Substitutions in an antibody Fv against a Burkholderiaceae RRM domain-containing protein

The target is an RRM domain-containing protein from Burkholderiaceae, possibly just one domain of it: MGELWIGNVEADVTPEEIKAFLGKYGLPPFDAIQYVPGSGDRPAVILTYENIDADTLRTFQPRIHNLFWKNRSIVVQVVPTRSEN

The starting Fv, with heavy (H:) and light (L:) chains each numbered sequentially: VH: DVQLQESGPSLVKPSQTLSLTCSVTGDSISLDFWSWIRKFPGNRLEYMGYVNSDGSPGYNPSLKSRISITRDTSKNQYYLDLNSVTTEDTATYYCANFASEYWGQGTLVTVSA VL: DIVLTQSPATLSVTPGNSVSLSCRASQSLGIFLHWYQQKSHESPRLLIKYGKYLSSGIPSRFRGRGRGTRFRLSINSVETEDFGMYFCQQAKGDHATFGGGTKLEIK

The two are predicted to dock like this:
């Protein structure tokens, strides 16, 4: 299980739009999405992948980090797990 | 609908550069990854490389010394240049998006003296 | 380099029977393996994504399973339009590679 943080997304972005976008870059559909509360004018989401670990997500992160999407340059980070200390 | 079309020479002499164009309609090339794949006689497929939506390429290590994949977003086209070809580069060349949902029809390129 | 080994190289089948094609990876792919069909004089067609998800428009008689280093493509009740080449492709990282293919032919 791994989690992907995507910041500076468009405020009205839908789960379906995110799945379509990430699919272009080789990521399967995420299993869960959380919209980050209190992200202000830089909205963010956390995506959960039940069948992809954090190390594997790190190989995809450079493909999508800093891409221009929906009029914003997105910020992509792999969420650390406790087992990654 | 997204459509891809390869164009370029069907015959190239050894030691020359093979240059192909993929024309994309129905979507902007700045919104996706775009790939080149080739199929050799005998049905072996080889992934050659891609160009990212930001213009940065990634290449098959076996080709890295002689391949270039570039794009022109104003023409909605991306390109393959393969230098110093030999008869072993004879293949059908395909363009496709990275997720491989859209493919061109393929173009046979023969390398022969 | 990730090496993909497909077996068998050729598989002869009478239409109506079921078959299973194998793809083995030299290192773990997780779920990042795709299956393609290529018929004579056609471009490759994506069948299965991420080991198990049917691509759009692919009949349900196609089924992918497996993860890690061992993957299978099953075709339940083979139809005459299914004959052709089948390739697996690893999609882990920036550089994809293909298996050598399995030819599915009429018995």
């Amino acid at each position: 299980m791994g989690e992907l943080w995507i910041g500076n997304v468009e405020a009205d972005v839908t789960p379906e739009e995110i799945k379509a976008f990430l699919g272009k870059y080789g990521l399967p559909p995420f299993d869960a999405i959380q919209y980050v509360p209190g992200s202000g004018d830089r909205p963010a989401v956390i995506l959960t992948y039940e069948n992809i670990d954090a190390d594997t997500l790190r190989t995809f992160q450079p493909r999508i980090h800093n891409l221009f999407w929906k009029n914003r340059s997105i910020v992509v980070q792999v969420v650390p797990t406790r087992s990654e200390n | 609908d997204v459509q891809l079309q390869e164009s370029g020479p069907s015959l190239v002499k050894p030691s020359q550069t093979l240059s192909l164009t993929c024309s994309v309609t129905g979507d902007s090339i700045s919104l996706d990854f775009w790939s080149w794949i080739r199929k050799f006689p005998g049905n072996r497929l080889e992934y050659m490389g891609y160009v990212n939506s930001d213009g940065s390429p990634g290449y098959n290590p076996s080709l890295k010394s002689r391949i270039s994949i570039t794009r022109d977003t104003s023409k909605n086209q991306y390109y393959l240049d393969l230098n110093s070809v030999t008869t072993e580069d004879t293949a059908t060349y395909y363009c496709a998006n990275f997720a491989s949902e859209y493919w061109g029809q393929g173009t046979l390129v023969t390398v022969s003296a | 380099d990730i090496v993909l080994t497909q077996s068998p190289a050729t598989l002869s089948v009478t239409p109506g029977n079921s078959v299973s094609l194998s793809c083995r990876a030299s290192q773990s792919l997780g779920i990042f393996l795709h299956w393609y069909q290529q018929k004579s004089h056609e471009s490759p067609r994506l069948l299965i994504k991420y080991g198990k998800y049917l691509s759009s428009g692919i009949p349900s008689r196609f089924r992918g399973r497996g993860r890690g280093t061992r993957f299978r493509l099953s075709i339940n009740s083979v139809e005459t339009e299914d004959f052709g080449m089948y390739f697996c492709q690893q999609a882990k990282g920036d550089h994809a590679t293909f298996g050598g293919g399995t030819k599915l032919e009429i018995k």

All the structures and binding effects described here are computed predictions, and none has been measured.

The first trial is H:A99P, and binding to the target probably deteriorates relative to the starting Fv, which is the parent sequence until a variant beats it. Neither version can be placed reliably on the target, so there are no contacts to compare. Proline removes a backbone NH and restricts the chain, which may not suit this part of CDR-H3.

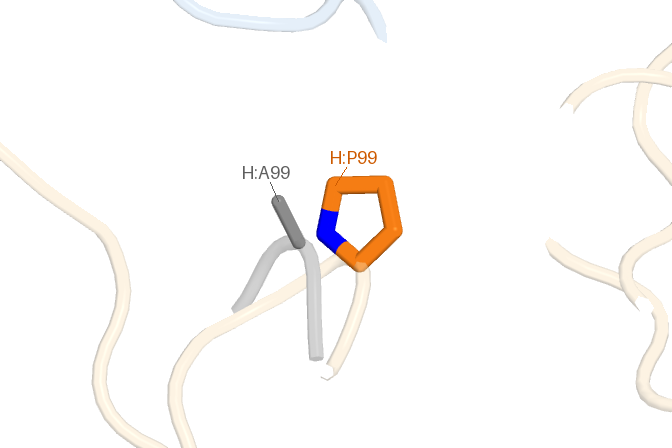
H:A99P, with no target residue near enough to draw; close-ups show the old side chain in gray, the new one in orange and target residues in blue. Each close-up shows one of several predicted models, with close polar atoms joined by dashes; some don't hold up in repeat predictions, and the text doesn't count them.

In CDR-L2, L:Y50I is predicted to be harmful to binding. An aromatic ring with a hydrogen-bonding hydroxyl gives way to a shorter, branched hydrocarbon. Either feature of tyrosine could be missed, but the docking is uncertain both before and after. The tyrosine stays.

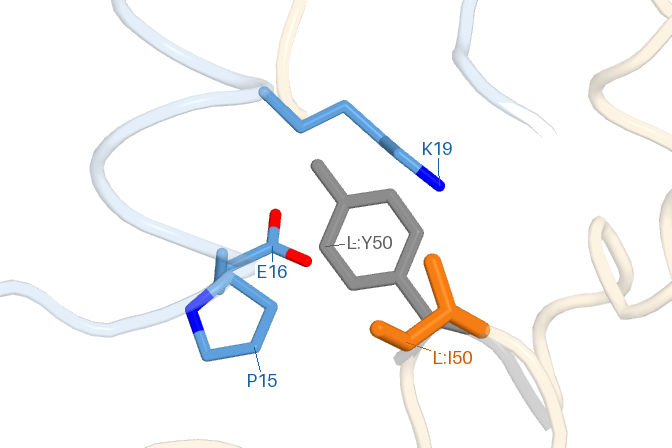
L:Y50I near target P15, E16 and K19, with the old binder overlaid on the new pose.

The H:D32L variant is expected to perform worse against the target than the parent sequence. It replaces a negative charge in CDR-H1 with a hydrophobic group. The position may prefer something polar, although there is no dependable complex to check that against.

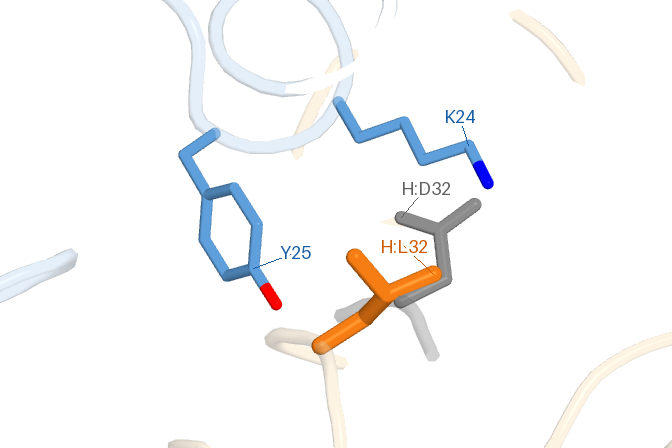
H:D32L shown with target K24 and Y25.

For the L:F32W/L:D94Y variant, binding probably weakens. This trial enlarges an aromatic residue in CDR-L1 and replaces an acid in CDR-L3 with another large ring. The added aromatic surface does not settle the Fv onto a site, and the loss cannot be assigned to either substitution alone.

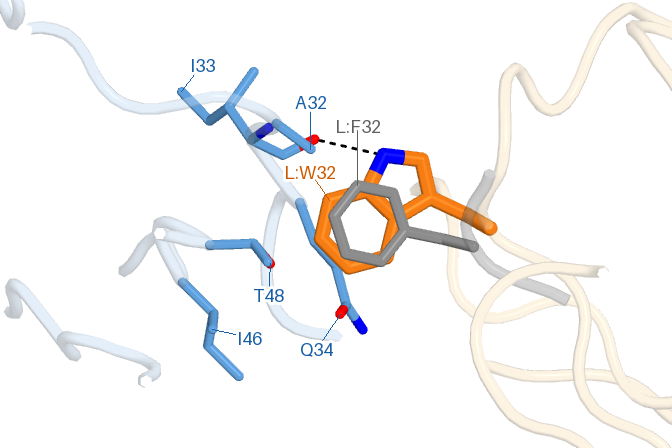
L:F32W near target A32, I33, Q34, I46 and T48, with the old binder overlaid on the new pose.

H:D32E/L:F32H is computed to hurt binding. The CDR-H1 acid keeps its charge and grows by a methylene, while the CDR-L1 ring becomes smaller and more polar. The binding mode remains unresolved, so these count only as an unfavorable pair.

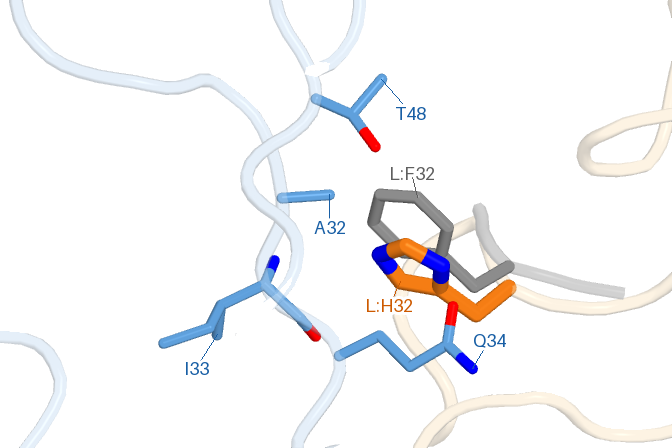
L:F32H near target A32, I33, Q34 and T48, with the old binder superposed on the new pose.

The H:F98M variant is predicted to fall short of the parent sequence. Methionine keeps this CDR-H3 position hydrophobic but trades a rigid ring for a flexible chain. Shape may therefore matter here, though neither model is firm enough to show how.

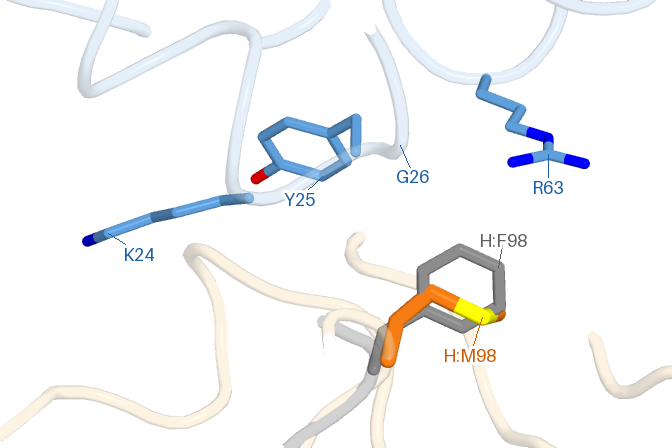
H:F98M shown with target K24, Y25, G26 and R63.

With H:N52G/L:F32P, predicted binding declines. Both substitutions affect the backbone, since glycine allows CDR-H2 more freedom and proline constrains CDR-L1. Either could distort its loop, and with no trustworthy placement on the target, the cause stays open.

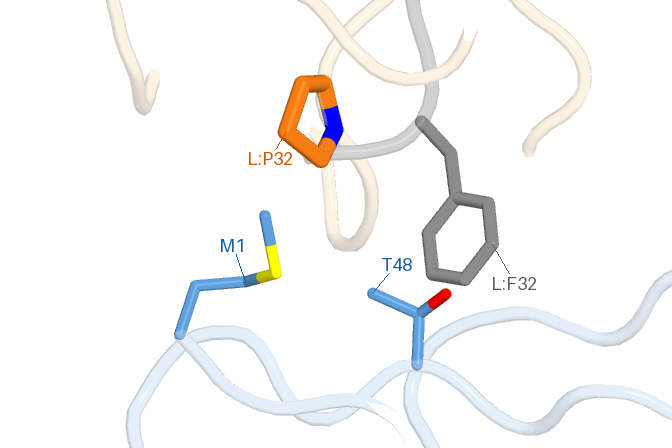
L:F32P near target M1 and T48, with the old binder overlaid on the new pose.

H:F98N is modelled as detrimental to binding. A small polar amide replaces the CDR-H3 ring, and the Fv still has no well-defined site. Together with the methionine result, this suggests a preference for a hydrophobic side chain of fairly definite shape.

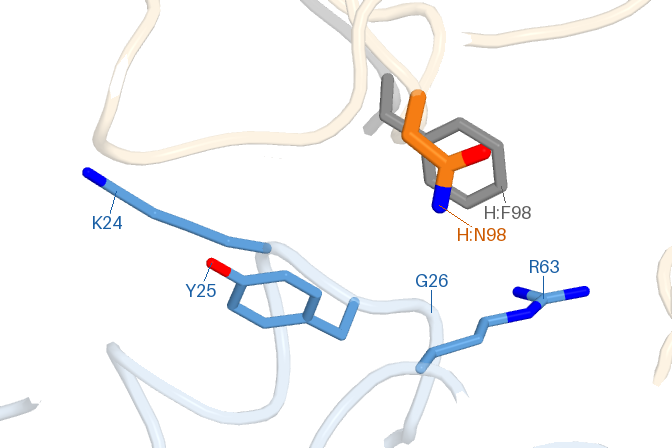
H:F98N shown with target K24, Y25, G26 and R63.

The H:N52L variant is expected to do worse than the parent sequence. Leucine branches much like asparagine, but its side chain cannot hydrogen bond, which might matter within CDR-H2. No reliable contacts are available to explain the result, and the starting Fv remains the parent.

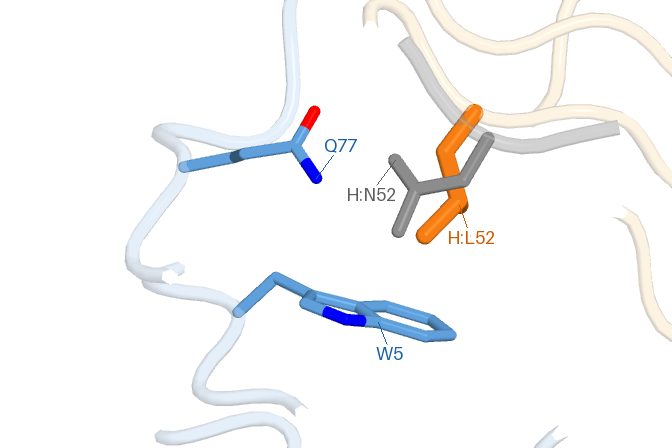
H:N52L near target W5 and Q77, with the old binder superposed on the new pose.

For the L:G30Q variant, predicted binding improves greatly. With glycine at this CDR-L1 position the Fv has no settled placement, whereas with glutamine it takes up a defined one. L:Q30 hydrogen bonds to the backbone of target D53 and to the side chains of D53 and T56, and it also rests against T56.

Glutamine carries an amide that can both donate and accept hydrogen bonds, on a chain long enough to reach out from the loop. That plausibly gives it a specific anchor on this polar patch, which glycine cannot supply. L:G30Q is carried into the parent sequence.

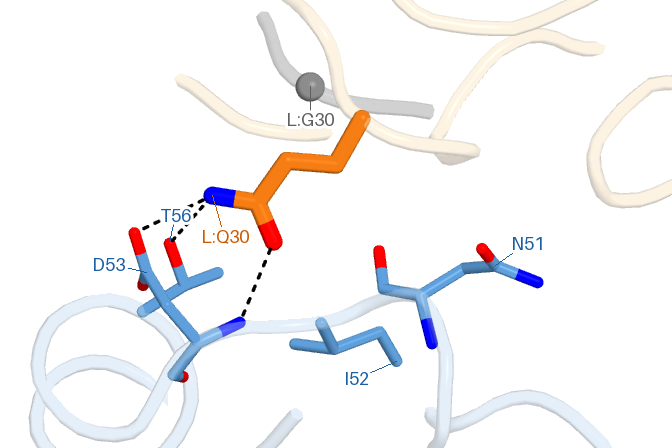
L:G30Q shown with target N51, I52, D53 and T56.

On that background, H:F98L is predicted to be inconsequential for binding. The phenylalanine lies against target Y25, G26 and R63, while leucine keeps only Y25. A branched hydrophobe covering Y25 may thus do most of the job. Methionine and asparagine were tried on a different parent, so they are not strictly comparable. With nothing gained, H:F98 stays.

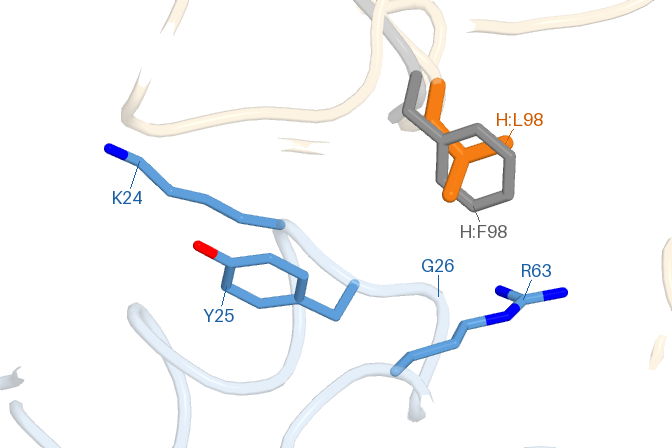
H:F98L shown with target K24, Y25, G26 and R63.

The L:Q30L/L:Y50V variant is computed to perform far worse than the parent sequence. In the parent, L:Q30 bonds to target D53 and T56, while L:Y50 hydrogen bonds to the backbone of target G26 and L27 and lies along the loop from G26 to P29. After the substitutions, the Fv no longer docks convincingly.

Neither new side chain can form those hydrogen bonds, and valine is probably too short to cover the loop. Earlier single substitutions favor both the glutamine and the tyrosine, but this trial cannot divide the loss between them.

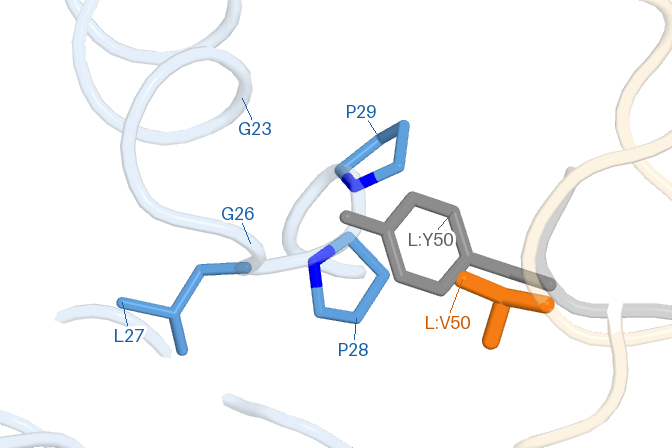
L:Y50V near target G23, G26, L27, P28 and P29, with the variant overlaid on the earlier design's pose.

With H:D54S, binding probably improves by a large margin. Neither aspartate nor serine at this CDR-H2 position makes a lasting contact with the target. The differences appear elsewhere, as H:D32 gains a salt bridge to target K24 and H:F98 loses its packing against target G26.

Removing a negative charge may alter the local electrostatics or let the heavy-chain loops sit differently. That is an inference, and the contacts alone do not account for so large a gain. H:D54S joins L:G30Q in the parent sequence.

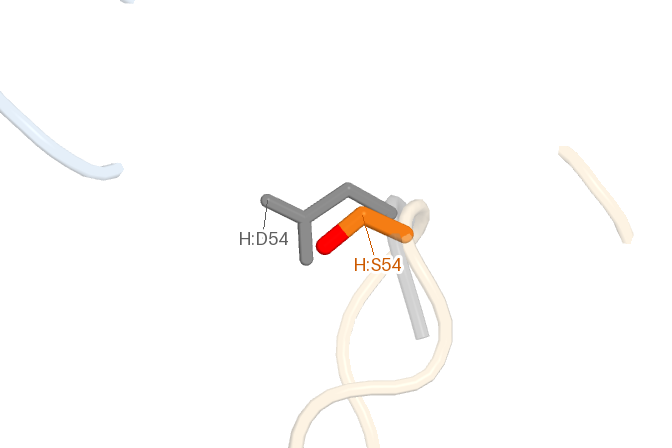
H:D54S, with no target residue within drawing range.

H:F33K is predicted to be very harmful to binding. The CDR-H1 phenylalanine sits against target Y25 and R63, a natural setting for a ring, which can pack with both tyrosine and the flat end of arginine. Lysine gives up that packing and puts a positive charge close to R63, and the salt bridge from H:D32 to target K24 also disappears. Lost packing and charge repulsion probably combine here, and the parent keeps H:F33.

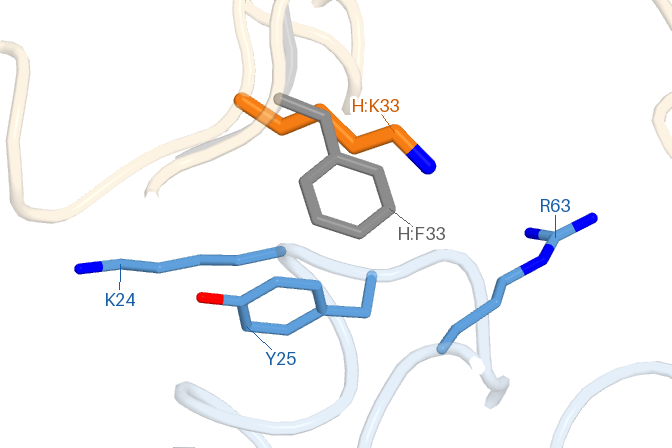
H:F33K shown with target K24, Y25 and R63.

The H:S53T/L:F32L variant is expected to perform better than the parent sequence. In CDR-H2, serine only grazes target L67, and threonine brushes both L67 and Y25. In CDR-L1, leucine keeps the phenylalanine's contacts with target P28, I52 and F60 but drops the one with T56. The neighboring L:I31 gains packing against target N51.

Leucine may fit this hydrophobic patch with less bulk, letting its loop settle closer, though threonine's extra methyl could also contribute. Neither substitution is tested alone, so the credit belongs to the pair, and both are carried forward.

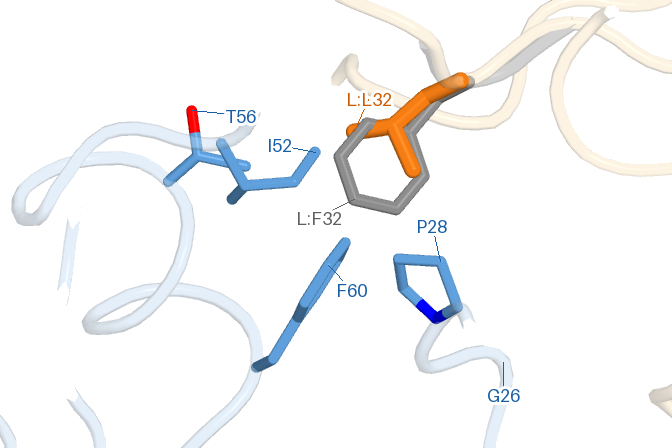
L:F32L shown with target G26, P28, I52, T56 and F60.

For the H:L31D/H:A99T variant, binding probably persists about unchanged. The CDR-H1 residue hydrogen bonds to target Y25 through its own backbone, so the bond survives a very different side chain. In CDR-H3, alanine only skims target G23 and K24, whereas the larger threonine packs against K24. The pair brings no net benefit, whether because both effects are small or because they cancel, and it is not kept.

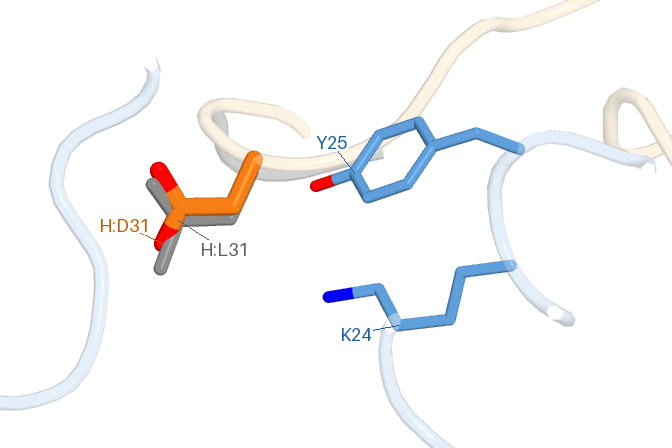
H:L31D shown with target K24 and Y25.

H:D32N is modelled as making little difference to binding. Aspartate forms the salt bridge with target K24, while the similarly shaped but neutral asparagine makes only glancing contact with K24 and Y25. The bridge therefore seems to contribute little, perhaps because pairing the charges barely repays the cost of taking water away from them. This also argues against crediting it for the gain from H:D54S. The parent sequence is unchanged.

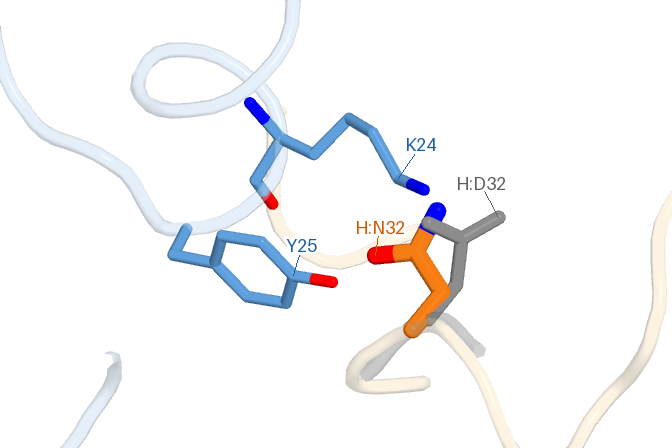
H:D32N shown with target K24 and Y25.

The best design overall is H:S53T/H:D54S/L:G30Q/L:F32L, which has a confidently modelled interface and is predicted to bind far better than the start: VH: DVQLQESGPSLVKPSQTLSLTCSVTGDSISLDFWSWIRKFPGNRLEYMGYVNTSGSPGYNPSLKSRISITRDTSKNQYYLDLNSVTTEDTATYYCANFASEYWGQGTLVTVSA VL: DIVLTQSPATLSVTPGNSVSLSCRASQSLQILLHWYQQKSHESPRLLIKYGKYLSSGIPSRFRGRGRGTRFRLSINSVETEDFGMYFCQQAKGDHATFGGGTKLEIK

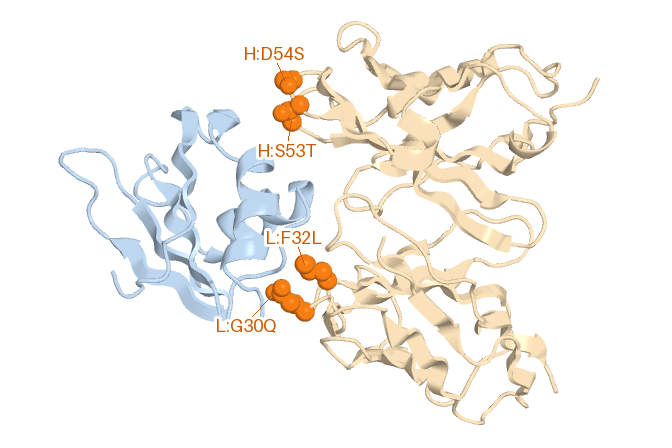
The whole final complex, with the target in pale blue, the binder in pale orange and the side chains that differ from the start as orange spheres.

On the light chain, the predictions favor well-placed hydrogen bonds beside hydrophobic packing. The clearest preference is for the amide of L:Q30, which reaches target D53 and T56 and, in the final model, also lies against I52. Next to it, aliphatic side chains fit well, with L:I31 on target P28, N51 and I52, and L:L32 on P28, I52 and F60. L:Y50 supplies a ring and a hydroxyl for the target loop from G26 to P29. L:Y53 rests on target P29 and framework L:R67 hydrogen bonds to target N51, though these two, like L:I31, are never varied.

On the heavy chain, they favor hydrophobic cover around target Y25 and R63, from the ring of H:F33 and from H:F98, where leucine does about as well. H:L31 contributes through its backbone, and H:D32 can be either an acid or an amide. Small, neutral H:S54 is strongly preferred to aspartate despite making no stable contact, and H:T53 is supported only together with L:L32.

The predictions argue against a positive charge beside target R63, proline in place of H:A99, and replacing the hydrogen-bonding side chains of L:Q30 and L:Y50 with plain hydrocarbon.